The target was sex-regulated protein janus-B from Rhipicephalus microplus.

Target sequence: MSECSSLESIPEVKLDNGRFKYVLIKVHDKTDPNRSKLLVRGSASATYHADIYEREMSKIESNSDFETECLGGGRIIHNPDCGEIKVFGYSQGYGQADHSKAVEILKRNFPDYKSITWSNEGY

Starting minibinder sequence: QEARLVARLKEILNEKDYVYFRQSQREIARGRGAEELINAPRMQELRRQYPEAREAMEQLFAIGIRAAQ

Computed backbone of the complex, before any changes:
């Protein structure tokens, strides 16, 4: 109930540390065509990008006002000890996310990090 | 149950084909053109390419169709 009761309550970012797969998710509020939100979701335990997206989709869409879309994926290297995030690669199933949008979100959520960058290279 | 059928598909399909199937099933559940999605050429090819997954695919289609009602 609580975390997905409104767009504002859904965290923009959930990451692990180290190197892991990530997906870029759009959440659309079906009751208001002007309201949507992009999420960055990464998980080191995921075998496939679909594992990350489907878990988040199931949770978010338990609120029938919301509909989600996976906008692609890639990988993230997250080194919190050095204040560093690198976003790169692609998802074979969902395609390559717009990594520049992911980095924009990450910079907002980690304002004290020294380096948050992206590349369309890699796997 | 749906979870068991999904696990079966993950054992058989590669990730690209799995994602395509699941996105199509979600559109069916949302009420968006079940006949066109089930009969799409790429979906027909999946059924030919993965005969061992056909029963699970058919049951998941049925789940999506029921969800759309």
């Amino acid at each position: 109930m609580s975390e997905c009761s409104s767009l504002e309550s859904i965290p923009e970012v959930k990451l692990d540390n180290g190197r892991f797969k990530y997906v870029l998710i759009k959440v659309h509020d079906k009751t208001d065509p002007n309201r949507s939100k992009l999420l960055v979701r990464g998980s080191a335990s995921a075998t496939y990008h679909a594992d990350i997206y489907e878990r988040e989709m199931s949770k978010i869409e338990s609120n029938s006002d919301f509909e989600t879309e996976c906008l692609g994926g890639g990988r993230i290297i997250h080194n919190p000890d050095c204040g560093e995030i690198k976003v790169f690669g692609y998802s074979q199933g969902y395609g390559q996310a717009d990594h520049s949008k992911a980095v924009e979100i990450l910079k907002r959520n980690f304002p004290d990090y020294k380096s948050i960058t992206w590349s369309n290279e890699g796997y | 149950q749906e979870a068991r059928l999904v696990a079966r598909l993950k054992e058989i399909l590669n990730e690209k084909d799995y994602v395509y199937f699941r996105q199509s099933q979600r559109e069916i559940a949302r009420g968006r053109g079940a006949e066109e999605l089930i009969n799409a050429p790429r979906m027909q090819e999946l059924r030919r390419q993965y005969p061992e997954a056909r029963e699970a695919m058919e049951q998941l289609f049925a789940i999506g169709i029921r969800a759309a009602q």

None of these binders was made or tested, and all structures and binding effects are predictions.

## Step 1: Arg30→Thr

The Arg30→Thr variant was predicted to bind less strongly than the starting design, which remained the working design. Arg30, on binder helix 2, had formed salt bridges with target Glu61 and Glu67 and a hydrogen bond to the Thr68 backbone. The short, neutral threonine kept none of these, and binder Arg32 also lost its salt bridge to Glu67.

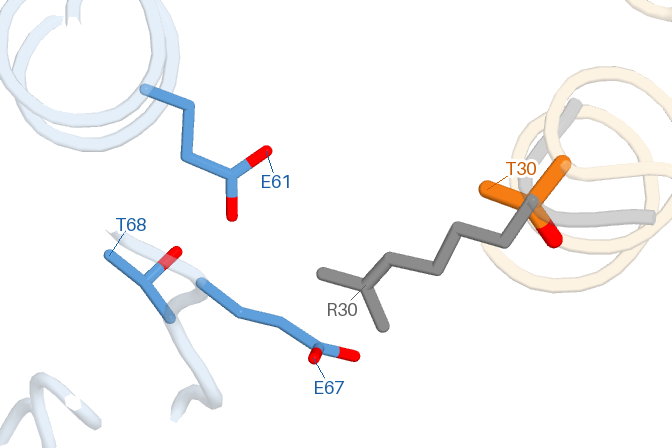
Arg30→Thr near target Glu61, Glu67 and Thr68, with the old side chain gray, the new one orange and target residues blue. These views use one predicted model apiece and draw its polar contacts as dashes; some don't hold up in repeat predictions, and the text doesn't count them.

## Step 2: Tyr18→Met

With Tyr18→Met, predicted binding deteriorated. The helix 2 tyrosine had rested against target Ala50 and Glu54 and hydrogen-bonded to the latter, whereas methionine, lacking the ring and hydroxyl, made no lasting contact. Binder Glu15 also lost its hydrogen bond to target His49, and binder Arg26 switched from Glu61 to Glu54.

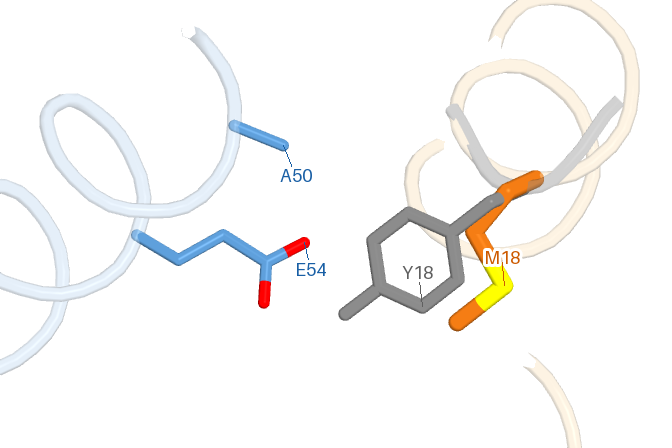
Tyr18→Met beside target Ala50 and Glu54.

## Step 3: Glu15→Met/Arg26→Trp

The modelled interaction of Glu15→Met/Arg26→Trp roughly kept the strength of the working design, and the pair was not adopted. On helix 2, Met15 preserved the packing against target Tyr48 but lost the hydrogen bond to the His49 backbone. Trp26 gave up arginine's hydrogen bond to target Tyr53 and salt bridge to Glu61, while lying against Tyr53, Glu54 and Met57. Both changes may have been harmless, or one may have offset the other.

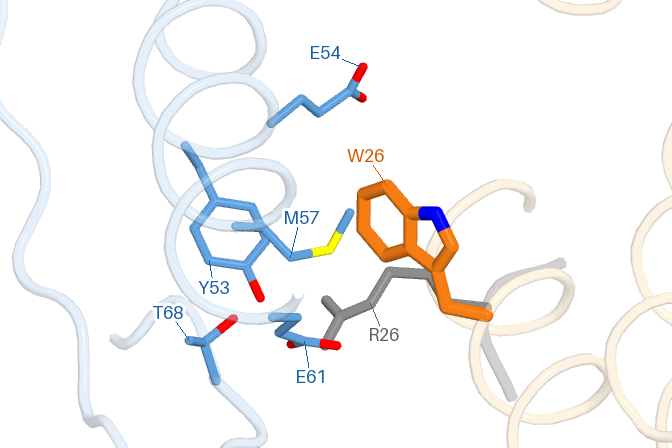
Arg26→Trp among target Tyr53, Glu54, Met57 and Glu61.

## Step 4: Leu5→Ile

The Leu5→Ile variant was computed to bind about as well as the working design and was not kept. Neither side chain engaged the target from this helix 1 position. The salt bridge between binder Arg26 and target Glu61 disappeared, suggesting that it contributed little.

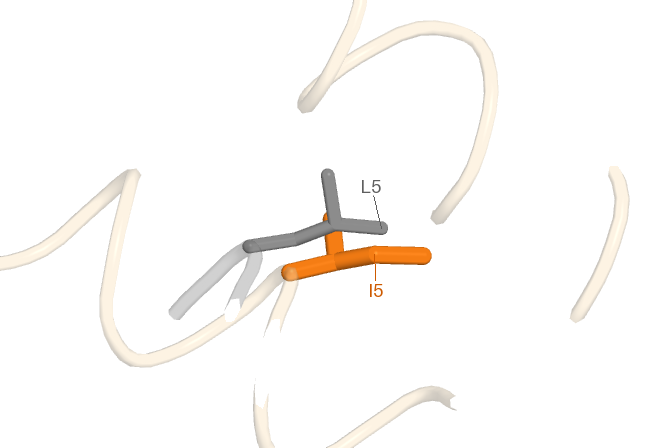
Leu5→Ile, with no target residue close enough to be drawn.

## Step 5: Arg26→Met/Arg30→Ala

Arg26→Met/Arg30→Ala severely compromised predicted affinity, and the binder could not be placed reliably on the target. The pair removed the charges that had engaged target Glu61 and, through Arg30, Glu67. Step 1 made the loss of Arg30 a plausible contributor, but neither change was isolated.

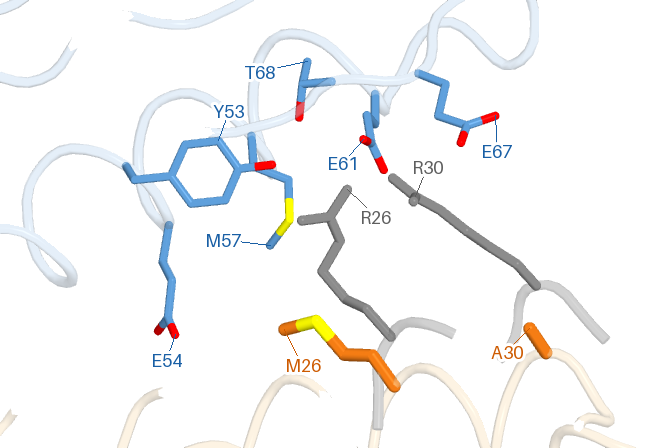
Arg26→Met/Arg30→Ala facing target Tyr53, Met57, Glu61 and Glu67.

## Step 6: Arg22→Gln

For Arg22→Gln, predicted binding declined relative to the working design. The helix 2 arginine had formed a salt bridge with target Glu54, which the shorter, uncharged glutamine only grazed. Binder Lys10 gained a salt bridge to Glu54, apparently without making up the loss.

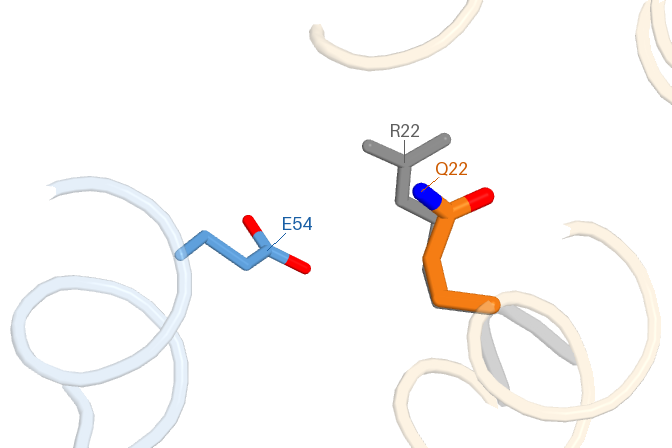
Arg22→Gln next to target Glu54.

## Step 7: Lys10→Arg/Arg22→His

The Lys10→Arg/Arg22→His variant appeared in the prediction to bind less strongly than the working design. On helix 1, Arg10 preserved lysine's salt bridge to target Asp51. His22 touched and hydrogen-bonded to target Glu54 but formed no salt bridge. Because histidine is mostly neutral, the lost charge pairing was the likelier cause.

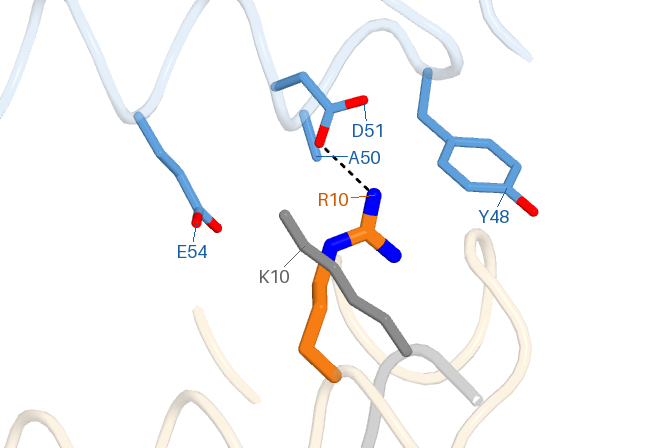
Lys10→Arg near target Tyr48, Ala50, Asp51 and Glu54.

## Step 8: Arg26→Leu

With Arg26→Leu, predicted binding improved, and this variant became the working design. Leucine gave up arginine's contacts with target Tyr53 and Glu61 and retained only the packing against Met57. The lost contacts did not explain a gain. A compact, helix-favoring hydrophobic residue may simply have suited the methionine surface better than a flexible, charged one.

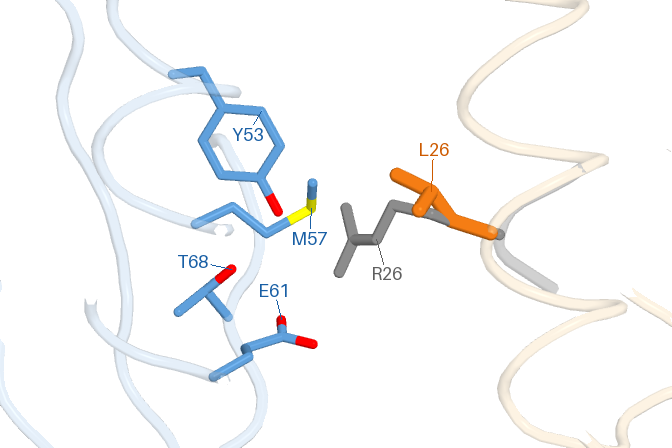
Arg26→Leu facing target Tyr53, Met57 and Glu61.

## Step 9: Arg30→Phe

The computed interaction of the Arg30→Phe variant lost much of its strength, leaving no dependable binding arrangement. Phenylalanine offered bulk but could not reproduce the salt bridges to target Glu61 and Glu67 or the hydrogen bond to Thr68. Together with step 1, this suggested that the acidic patch needed a long, positively charged partner.

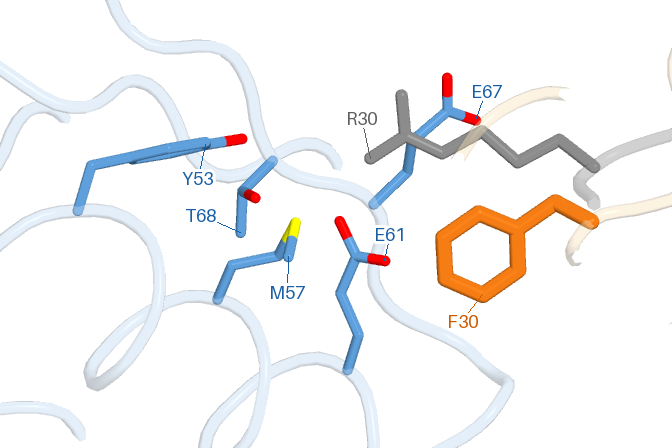
Arg30→Phe near target Glu61, Glu67 and Thr68.

## Step 10: Glu15→Ser

The Glu15→Ser variant was expected to bind far worse, and its position on the target was uncertain. Glutamate had lain against target Tyr48 while hydrogen-bonding to the His49 backbone. Serine was probably too short to do both. The tolerance of methionine in step 3, albeit alongside another change, suggested that reach mattered more than charge.

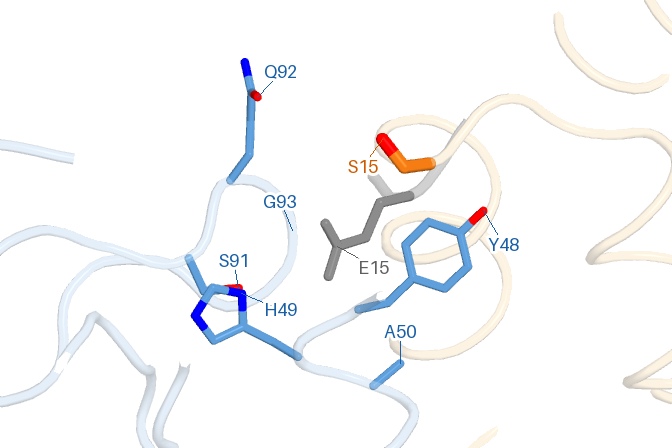
Glu15→Ser beside target Tyr48, His49 and Ala50.

## Step 11: Glu15→Leu/Arg32→Lys

Glu15→Leu/Arg32→Lys sharply reduced predicted affinity and gave no trustworthy model of the complex. Branched leucine could not supply the hydrogen bond to target His49 and may have fitted poorly against Tyr48. In a binder loop, lysine kept the charge with which Arg32 had paired with target Glu67, but had less reach. Their separate effects were unresolved.

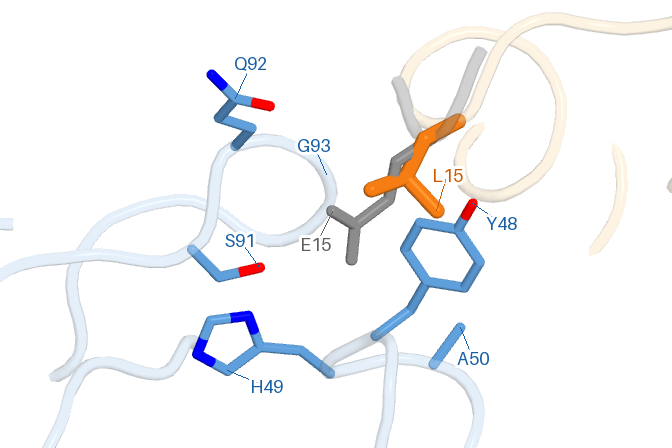
Glu15→Leu beside target Tyr48, His49 and Ala50.

## Step 12: Lys10→His/Arg30→Gln

For Lys10→His/Arg30→Gln, predicted binding fell far below that of the working design, with no reliable placement. In the working design, Lys10 paired with target Asp51 and Glu54, and Arg30 with Glu61 and Glu67. Removing positive charge from both positions probably weakened the pairing at opposite ends of the interface, although neither change could be blamed alone.

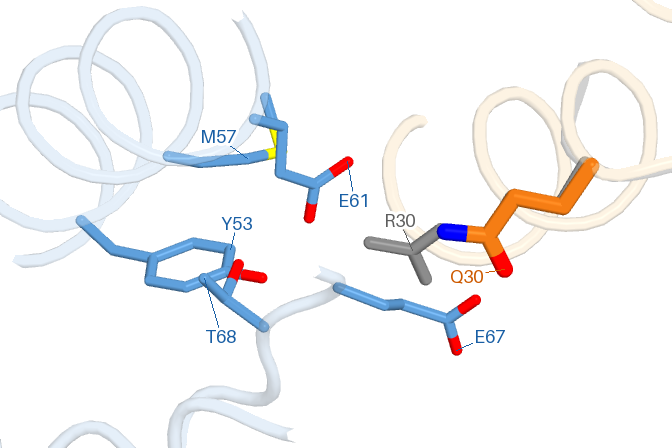
Arg30→Gln, overlaid on the earlier design's pose, near target Glu61, Glu67 and Thr68.

## Step 13: Ala3→Pro/Gln23→Leu

The Ala3→Pro/Gln23→Leu variant was predicted to bind more strongly and became the working design. On helix 2, Leu23 lay against target Tyr94 as glutamine had, plausibly giving the aromatic ring a better nonpolar partner. Position 3 made no stable target contact before or after, though proline is often accommodated in the first turn of a helix. The gain could be assigned only to the pair.

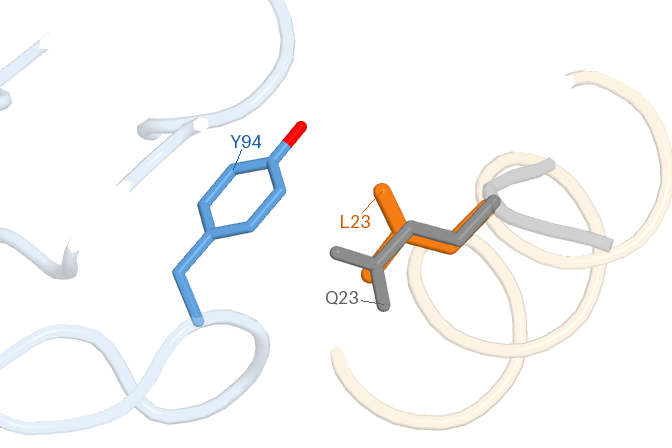
Gln23→Leu against target Tyr94.

## Step 14: Arg22→Trp

With Arg22→Trp, computed binding deteriorated greatly, and no convincing bound position emerged. Tryptophan could not replace the salt bridge to target Glu54, and its large, rigid ring may also have crowded the interface.

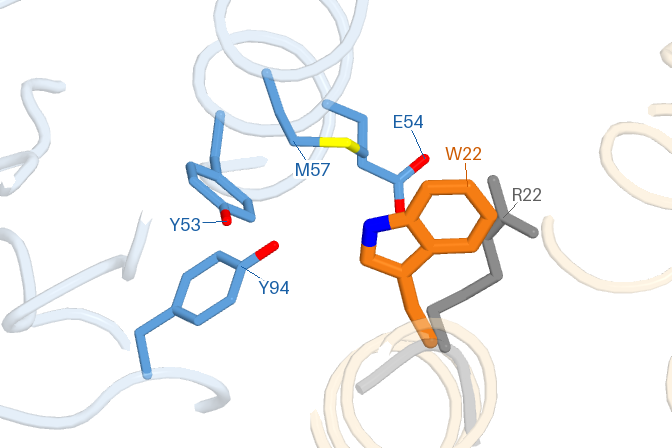
Arg22→Trp, overlaid on the earlier design's pose, among target Tyr53, Glu54, Met57 and Tyr94.

## Step 15: Glu15→Asn/Arg22→Lys

The modelled interaction of Glu15→Asn/Arg22→Lys was far weaker than that of the working design, and its geometry was uncertain. Asparagine, like serine, may have been too short for the contacts with target Tyr48 and His49. Lysine retained a positive charge for Glu54 but lacked arginine's broad hydrogen-bonding group. The pairing left open whether lysine alone would serve.

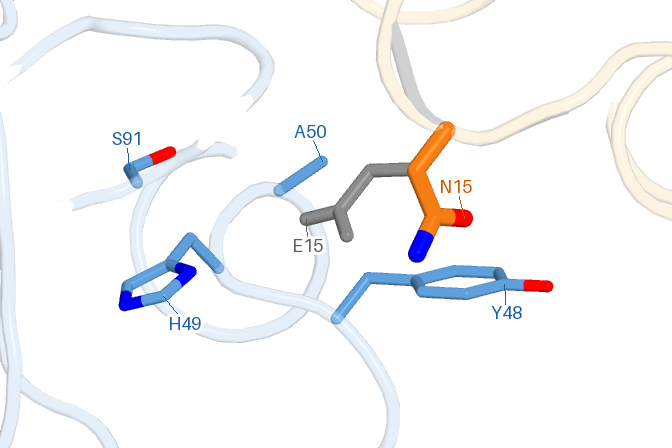
Glu15→Asn, overlaid on the earlier design's pose, beside target Tyr48, His49 and Ala50.

## Step 16: Arg22→His

The Arg22→His variant was predicted to bind worse and was not kept. As in step 7, histidine replaced the salt bridge to target Glu54 with packing and a hydrogen bond. Binder Lys10 picked up a salt bridge to Glu54, apparently again without compensating. This isolated result supported the inference that His22 had contributed to the earlier decline.

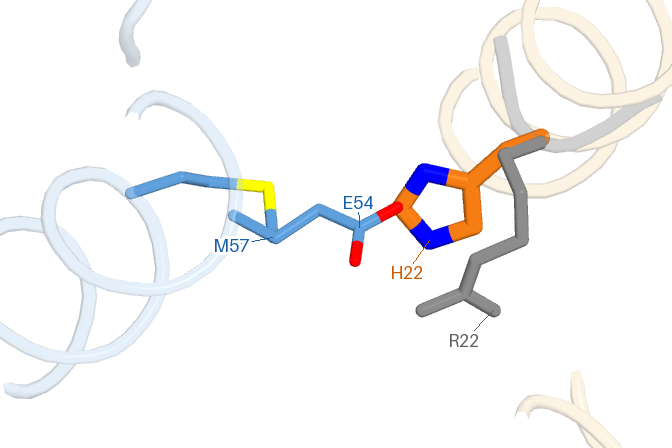
Arg22→His near target Glu54 and Met57.

## The resulting design

The best design carried Ala3→Pro/Gln23→Leu/Arg26→Leu. It was predicted to bind far better than the starting design, through a confidently modelled interface.

Final sequence: QEPRLVARLKEILNEKDYVYFRLSQLEIARGRGAEELINAPRMQELRRQYPEAREAMEQLFAIGIRAAQ

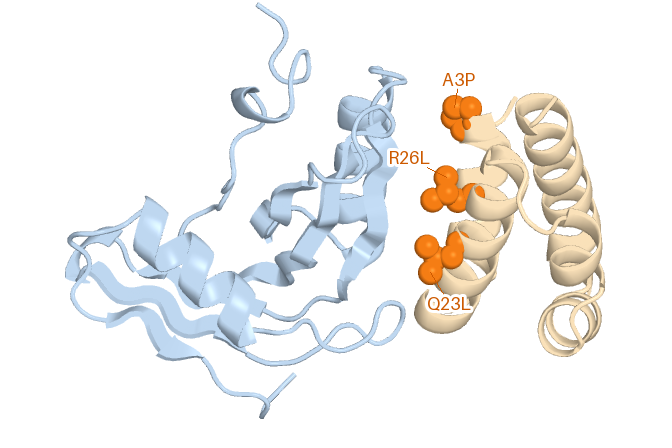
The final complex, with the target pale blue, the binder pale orange and the side chains that differ from the start shown as orange spheres.

## What the target wants from a binder

The predictions favored positive charges facing the target's acidic residues, supplied mainly by helix 2. Binder Arg22 paired with Glu54, and Arg30 with Glu61 and Glu67 while also reaching the Thr68 backbone. Lys10 and Arg32 added salt bridges to Asp51 and Glu67, respectively, though neither was varied alone. Binder position 15 appeared to need a long side chain such as glutamate against Tyr48 and His49, and position 18 favored tyrosine over methionine against Ala50 and Glu54.

Nonpolar contacts completed the modelled interface: binder Leu26 against Met57, Val19 against Gly93 and Tyr94, and Leu23 against Tyr94. Of these, only Leu26 had an individually predicted benefit. The predictions argued against neutral or aromatic replacements for Arg22 and Arg30, short side chains at position 15, and removal of the ring and hydroxyl of Tyr18.